# Substitutions in a minibinder against FlmH

The target is flagellin modification protein FlmH from Gammaproteobacteria.

Target sequence: MWLFLYGQQKKYYTNNRNHGTLFLSKHYPRSTFSPIESSQLELVLGWRNQDRVRNMMRNSELISFENHQAWFAGLSEKKNCDYFIFYQDNRPIGVLNFDIAGPGLLEWGCYLGETDVWPGSGLLLEVAALDYSANYQKQFVDQLKAEVLSTNLSVLKLRKVFEYQLNASTNIEGIKTESSCLLHDFRYPVSRWQAQRERVLAKLPKQITEAAKYISFTL

Starting binder: SKTEGSLRYLENRFAEIMENLQEMLEEAQEEAKTDPEKGQEIKDLILSQIEVFILFFTMEFDLSDPEVKALIDYQKDVLNEFKKEVRS

Backbone model:
């Protein structure tokens, strides 16, 4: 169809209806989020210490297993701190976490620990963060907070797509590069999400919108 | 291989995306006959979906792989040309 409309399209990709079994599989992953368990500490440490992952964190230092164990032991003492393992079709692939950052203020973070995942899993993490805050925390949380470095152009675009509001920006000079860098504090009023969810998801490719129907939390 | 898996995904998902975007453009043009604001609203959704799909290339794929990058560059070109049609 689109090949016909763009009749001069090149052969790098050809989708034809004869390839339909792969294209039409219609399998959208089931995305579940469950609290981290002690048996997963080595897995999560391995993910967190990958260069790809730690270089995207404010603290890019390697974490020792001893410090990781101490952190996990402290989780049971922290109230209002949630650390979820992201599963796709029963395979653990990443992390979604929440921390209280002030009165009525919930901060979230995430990463993909695996690389061979269903493409779009990063967008599912974005939807899941909003779903969790609005569905399970709405009595205690007014705003969902996420910090974004000004150099992270892709995530800045996602903040616009998901309609976060810019609350503040602060200078962070000389931390990682020679150029100046801002740290943006984005906020989302969680009471808006249930009413805005359908309209926001309509901005996403249809595969993501369909997969978002299968997001669930095991609490 | 990981390269082969990436190329297969990009080919299949791109065809699916383009088919959906074309259907949405036809819907926008039909709707605009009686409701120009709703027709434009659908066009704005098309443009947003294109921008989000392009973000996949920077977030989900290994752009140091020359075969993957070549296919992504081609798909970006097709999407950017389609945006011109949407805006016309």
């Amino acid at each position: 169809m689109w090949l016909f409309l763009y009749g001069q399209q090149k052969k790098y990709y050809t989708n034809n209806r004869n390839h339909g079994t792969l294209f039409l599989s219609k399998h959208y992953p089931r995305s579940t989020f469950s609290p981290i368990e002690s048996s997963q500490l080595e897995l999560v440490l391995g993910w967190r210490n990958q260069d790809r992952v730690r270089n995207m964190m404010r603290n890019s230092e390697l974490i020792s297993f001893e410090n990781h164990q101490a952190w996990f032991a402290g989780l049971s003492e922290k109230k209002n701190c949630d650390y979820f393992i992201f599963y796709q079709d029963n395979r653990p692939i990443g992390v979604l976490n929440f921390d209280i950052a002030g009165p009525g203020l919930l901060e979230w973070g995430c990463y993909l620990g695996e690389t061979d995942v269903w493409p779009g899993s990063g967008l599912l993490l974005e939807v899941a963060a909003l779903d969790y805050s609005a569905n399970y925390q709405k009595q205690f949380v007014d705003q969902l907070k996420a910090e974004v470095l000004s150099t992270n152009l892709s995530v800045l675009k996602l903040r616009k797509v998901f309609e976060y509001q810019l609350n503040a920006s602060t200078n962070i000079e000389g931390i990682k590069t020679e150029s100046s860098c801002l740290l943006h504090d984005f906020r989302y009023p969680v009471s808006r999400w249930q009413a805005q969810r359908e309209r926001v998801l309509a901005k996403l490719p249809k595969q993501i919108t369909e997969a978002a129907k299968y997001i669930s939390f095991t609490l | 291989s990981k390269t082969e898996g990436s190329l297969r995904y990009l080919e299949n998902r791109f065809a699916e995306i383009m088919e959906n975007l074309q259907e949405m453009l036809e819907e926008a043009q039909e709707e605009a006959k009686t409701d120009p604001e709703k027709g434009q609203e659908i066009k704005d959704l098309i443009l947003s979906q294109i921008e989000v799909f392009i973000l996949f290339f920077t977030m989900e794929f290994d752009l140091s792989d020359p075969e993957v990058k070549a296919l992504i560059d081609y798909q970006k070109d097709v999407l950017n040309e389609f945006k011109k049609e949407v805006r016309s």

All structures and changes in binding described here are predicted, not measured.

## R13F

Binder Arg13, in helix 1, only grazes target Leu22 and Gln207. Would R13F strengthen how the binder grips the target?

Result: Yes, predicted binding strengthens greatly. The binder repositions, and Phe13 lies against target Trp118, Pro119 and Gln207. This largely nonpolar patch probably suits an aromatic ring better than a charge. The mutant becomes the template, the design on which further substitutions are made.

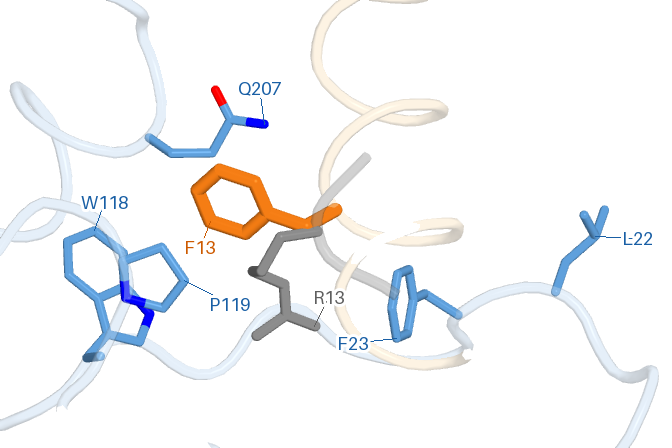
R13F near target Trp118, Pro119 and Gln207, with the old side chain gray, the new one orange and target residues blue. Throughout, dashed lines are the polar contacts of just the one model drawn; the text counts only contacts that most of the models share.

## L55A+E60A

In binder helix 2, Leu55 rests against target Ser154, Lys157 and Leu158, while Glu60 hydrogen-bonds to the backbone of target Gly120 and Gly122. Consider L55A+E60A. Does it raise, lower or preserve binding?

Result: It lowers predicted binding, so the template stays. The binder shifts, Ala55 keeps only target Lys157 and a backbone hydrogen bond to target Ser154, and Ala60 makes no lasting contact. Lost packing, lost glutamate hydrogen bonds or both could be responsible.

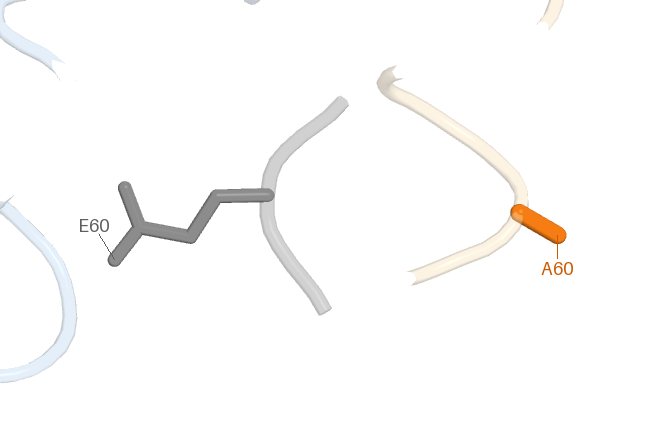
E60A, with the old binder overlaid on the new pose.

## D62H

Binder loop residue Asp62 touches target Gln9 and Lys10, sharing a backbone hydrogen bond with the former. Gain, loss or no change from D62H?

Result: A predicted loss, and the template keeps aspartate. The binder moves and His62 finds no stable partner. The bulkier ring may fit poorly in this arrangement of the loop.

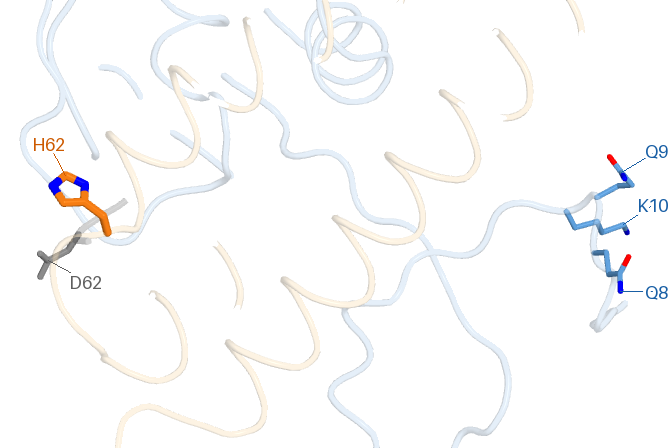
D62H beside target Gln8, Gln9 and Lys10.

## L45Y

Leu45, in binder helix 2, sits against target Ala202. Does the L45Y mutant gain or lose affinity?

Result: It loses a great deal of predicted affinity and is set aside. Tyr45 hydrogen-bonds to the backbone of target Ala202, but the packing disappears and the binder shifts. The new bond apparently cannot make up for leucine's nonpolar fit.

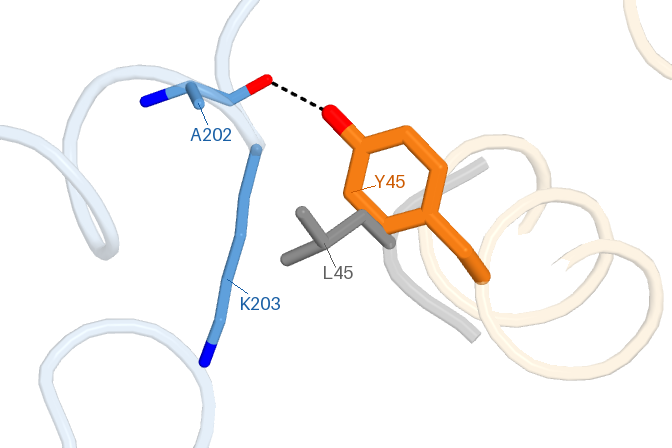
L45Y beside target Ala202 and Lys203.

## Y9L+I17L

In binder helix 1, Tyr9 contacts target Tyr13, Asn15 and Pro119, and Ile17 brushes target Gln207. Would Y9L+I17L strengthen the grip?

Result: No, modelled binding stays roughly where it was, and the template stands. Leu9 skims target Asp116, Val117 and Pro119, and Leu17 skims target Pro205 and Gln207. As the binder resettles, its Glu16 loses a salt bridge to target Lys26, while its Phe13 reaches target Ile208. Such changes may cancel out.

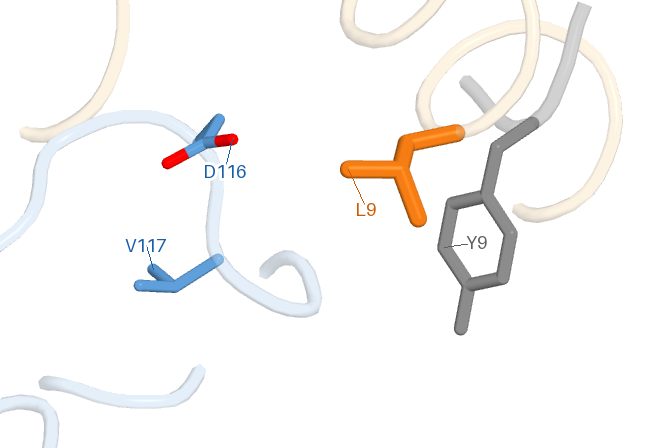
Y9L near target Asp116 and Val117, with the old binder overlaid on the new pose.

## G5R

Binder Gly5, early in helix 1, makes only glancing contact with target Thr14. Consider G5R. Does it raise, lower or preserve binding?

Result: It raises predicted binding, and this mutant becomes the template. Arg5 forms a salt bridge with target Asp116, which plausibly outweighs lying against the like charge of target Arg91. The binder shifts, bringing its Lys2 and Tyr9 onto Asp116 too. Its Ser6 and Tyr9 let go of target Tyr12 and Tyr13, as they also do in the preceding rejected mutants, so those contacts seem dispensable.

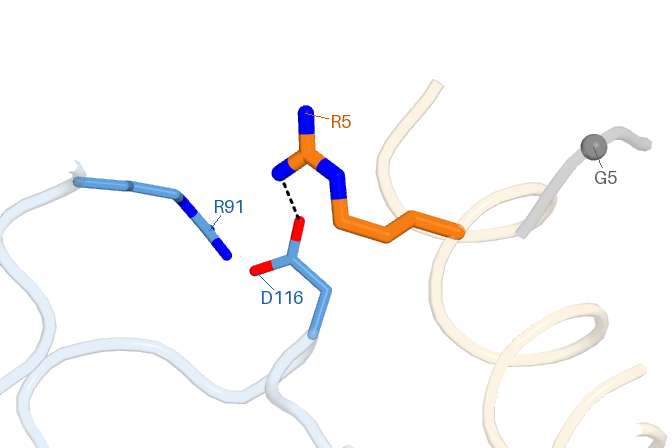
G5R near target Arg91 and Asp116, with the old binder overlaid on the new pose.

## E19L

Glu19, in binder helix 1, has no consistent target contact in this template. Gain, loss or no change from E19L?

Result: No change is predicted, and glutamate stays. Leu19 grazes target Tyr13 and Arg17, and binder Met18 also meets that tyrosine, probably burying too little surface to matter.

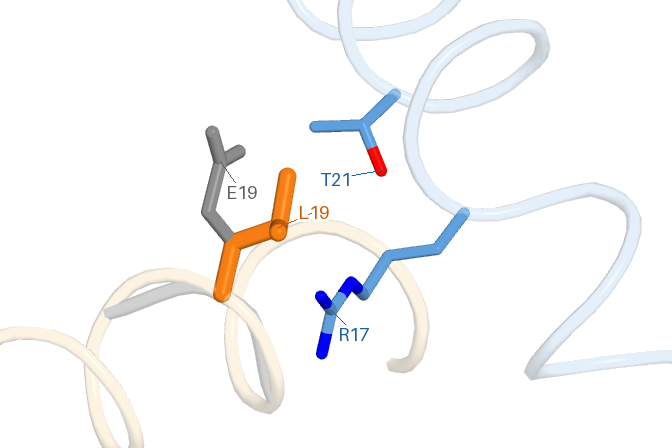
E19L near target Arg17 and Thr21, with the old binder overlaid on the new pose.

## I17L+F57V

Binder Ile17 now rests on target Pro205, while Phe57, in binder helix 2, has no lasting target contact. Tell me whether the I17L+F57V mutant gains or loses affinity.

Result: It gains predicted affinity and becomes the template. Leu17 stays on target Pro205, binder Phe56 joins it there, and Val57 brushes target Pro119. The helices may seat better around these prolines, but neither substitution can take the credit alone.

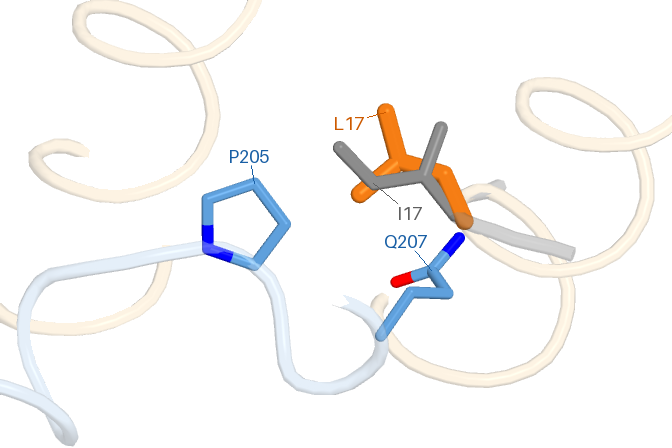
I17L beside target Pro205 and Gln207.

## L17F+F61Y

Binder Leu17 contacts target Pro205, and binder loop residue Phe61 covers target Pro119. Would L17F+F61Y tighten the grip?

Result: No, computed binding is about the same, and neither substitution is kept. Both rings maintain the proline contacts, and Tyr61 adds a hydrogen bond to the backbone of target Val117. That bond may merely replace one with water.

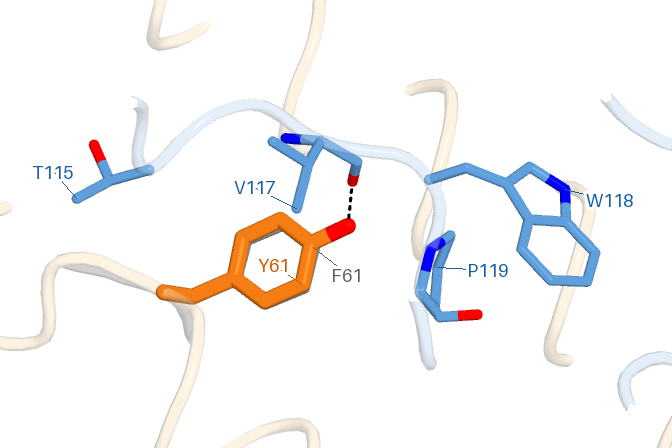
F61Y near target Val117, Trp118 and Pro119.

## Y9I+L45V

Binder Tyr9 now lies along target Asp116, Val117, Trp118 and Pro119, and binder Leu45 meets target Ala202 and Lys203. Consider Y9I+L45V. Does it raise, lower or preserve binding?

Result: It lowers predicted binding, leaving the template in place. Ile9 retains only target Val117 and Pro119, and Val45 scarcely reaches target Ala202. Both smaller side chains appear to cover less surface, and either could account for the decline.

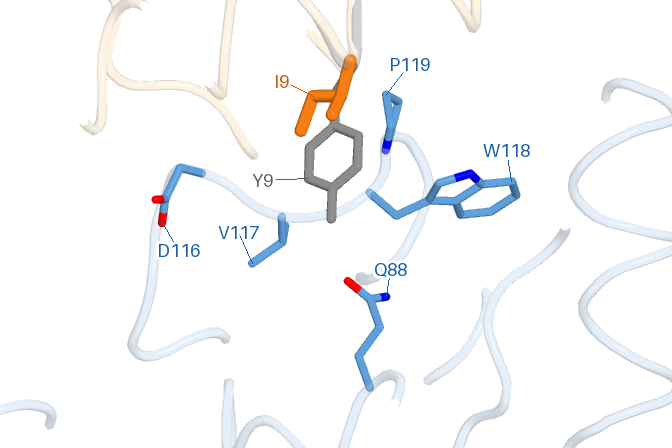
Y9I near target Asp116, Val117, Trp118 and Pro119.

## L17P

Leu17 sits within binder helix 1, against target Pro205. Gain, loss or no change from L17P?

Result: A large predicted loss, so leucine stays. Pro17 contacts target Gln207 instead, the binder shifts, and its Phe13 leaves target Pro205. Proline lacks the backbone amide hydrogen a helix relies on, so it probably distorts a stretch that accepts isoleucine, leucine and phenylalanine.

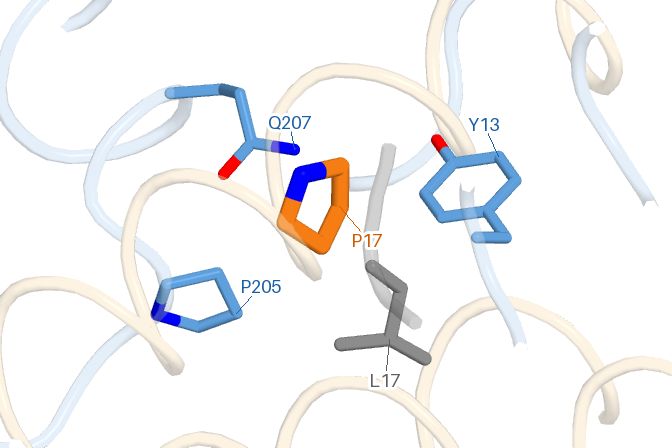
L17P near target Tyr13, Pro205 and Gln207.

## Q22R

Gln22, in binder helix 1, makes no persistent contact with the target. Tell me whether the Q22R mutant gains or loses affinity.

Result: Neither; predicted affinity is essentially unchanged, and the template stands. Arg22 also finds no partner, which likely leaves its charge with little to do.

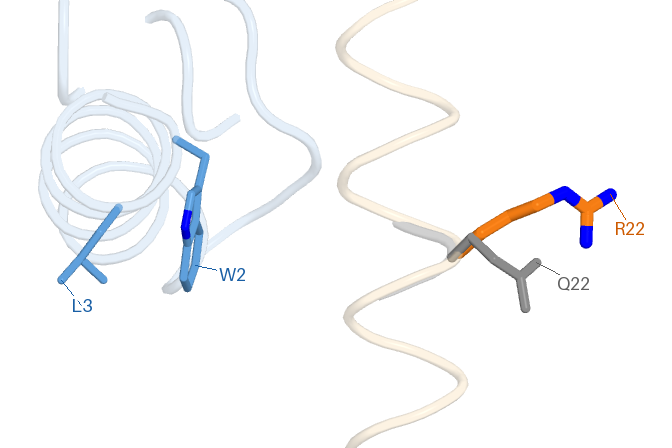
Q22R with target Trp2 and Leu3.

## E85L

Glu85, in binder helix 3, does not reliably touch the target. Would E85L strengthen the grip?

Result: No, expected binding stays roughly level, and the substitution is dropped. Leu85 is just as unengaged, and added hydrophobicity presumably needs a surface to bury against.

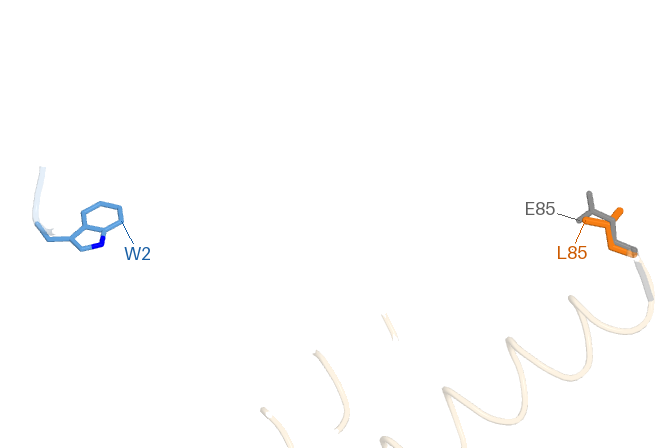
E85L with target Trp2.

## D62Q

In the current template, binder loop residue Asp62 only brushes target Thr115. Consider D62Q. Does it raise, lower or preserve binding?

Result: It preserves predicted binding, and the template is unchanged. Gln62 makes the same faint contact. D62H belongs to an earlier arrangement with this position against target Gln9 and Lys10, so the different outcomes may reflect setting as much as side chain.

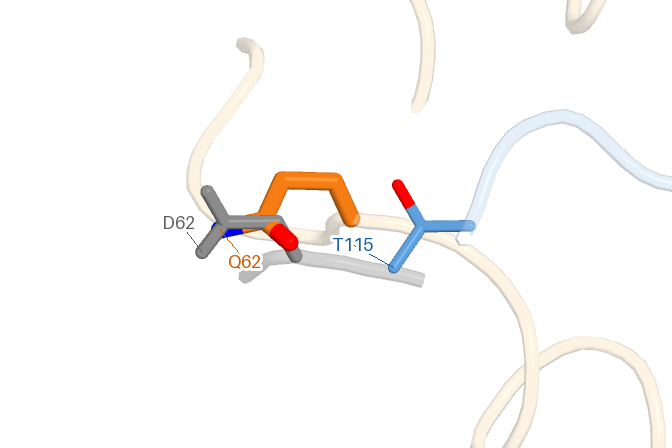
D62Q beside target Thr115.

## F61M

Phe61, in the binder loop, leans on target Pro119. Gain, loss or no change from F61M?

Result: No change in modelled binding, so phenylalanine stays. Met61 covers the same proline, suggesting that nonpolar contact suffices without a ring.

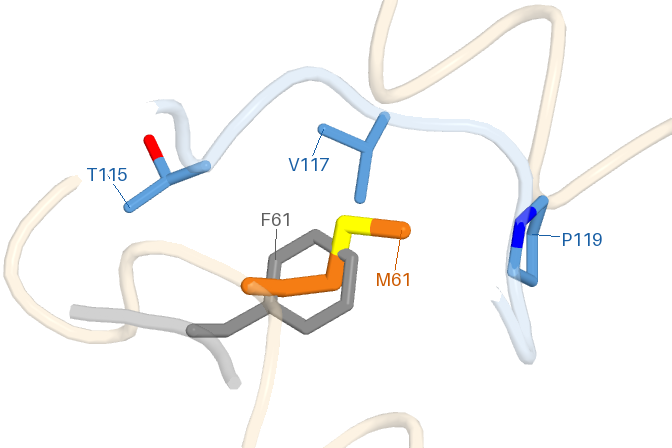
F61M near target Thr115, Val117 and Pro119.

## What the target wants from a binder

The best design by prediction carries G5R+R13F+I17L+F57V and ranks far above the start, with a confidently modelled interface.

Final binder: SKTERSLRYLENFFAELMENLQEMLEEAQEEAKTDPEKGQEIKDLILSQIEVFILFVTMEFDLSDPEVKALIDYQKDVLNEFKKEVRS

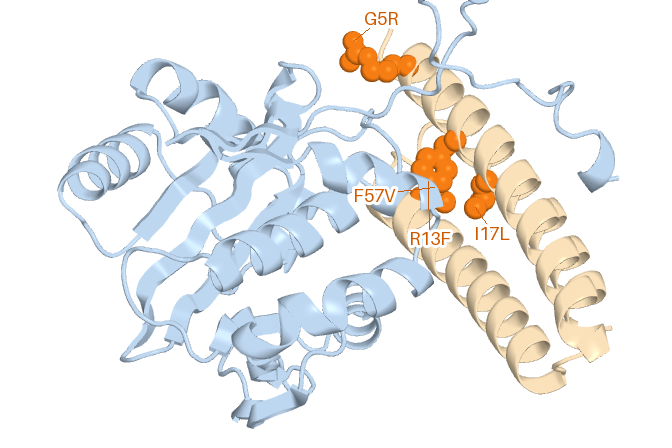
The final complex, with the target pale blue, the binder pale orange and side chains that differ from the start as orange spheres.

The predictions favor nonpolar coverage of target Trp118, Pro119, Pro205 and Ile208. Phenylalanine at binder position 13 has the clearest support, accompanied by a helix-compatible hydrophobic residue at 17 and an aromatic residue or methionine at 61. They also favor arginine at binder position 5, opposite target Asp116, and leucine at 45, against target Ala202.

Binder Tyr9, Leu55 and Glu60 look worth keeping, the first two for packing and the last for hydrogen bonds to the target backbone, though the evidence comes only from paired substitutions. Binder Val52, Phe56 and Met59 add nonpolar contacts, and Ser48 and Gln49 bond to the backbone around target Lys203, but these positions are untested.

The predictions disfavor proline at binder position 17, tyrosine at 45, the paired trimming of 9 and 45 or of 55 and 60, and histidine at 62 when that loop is engaged. The substitutions tried at peripheral binder positions 19, 22 and 85 bring no predicted benefit.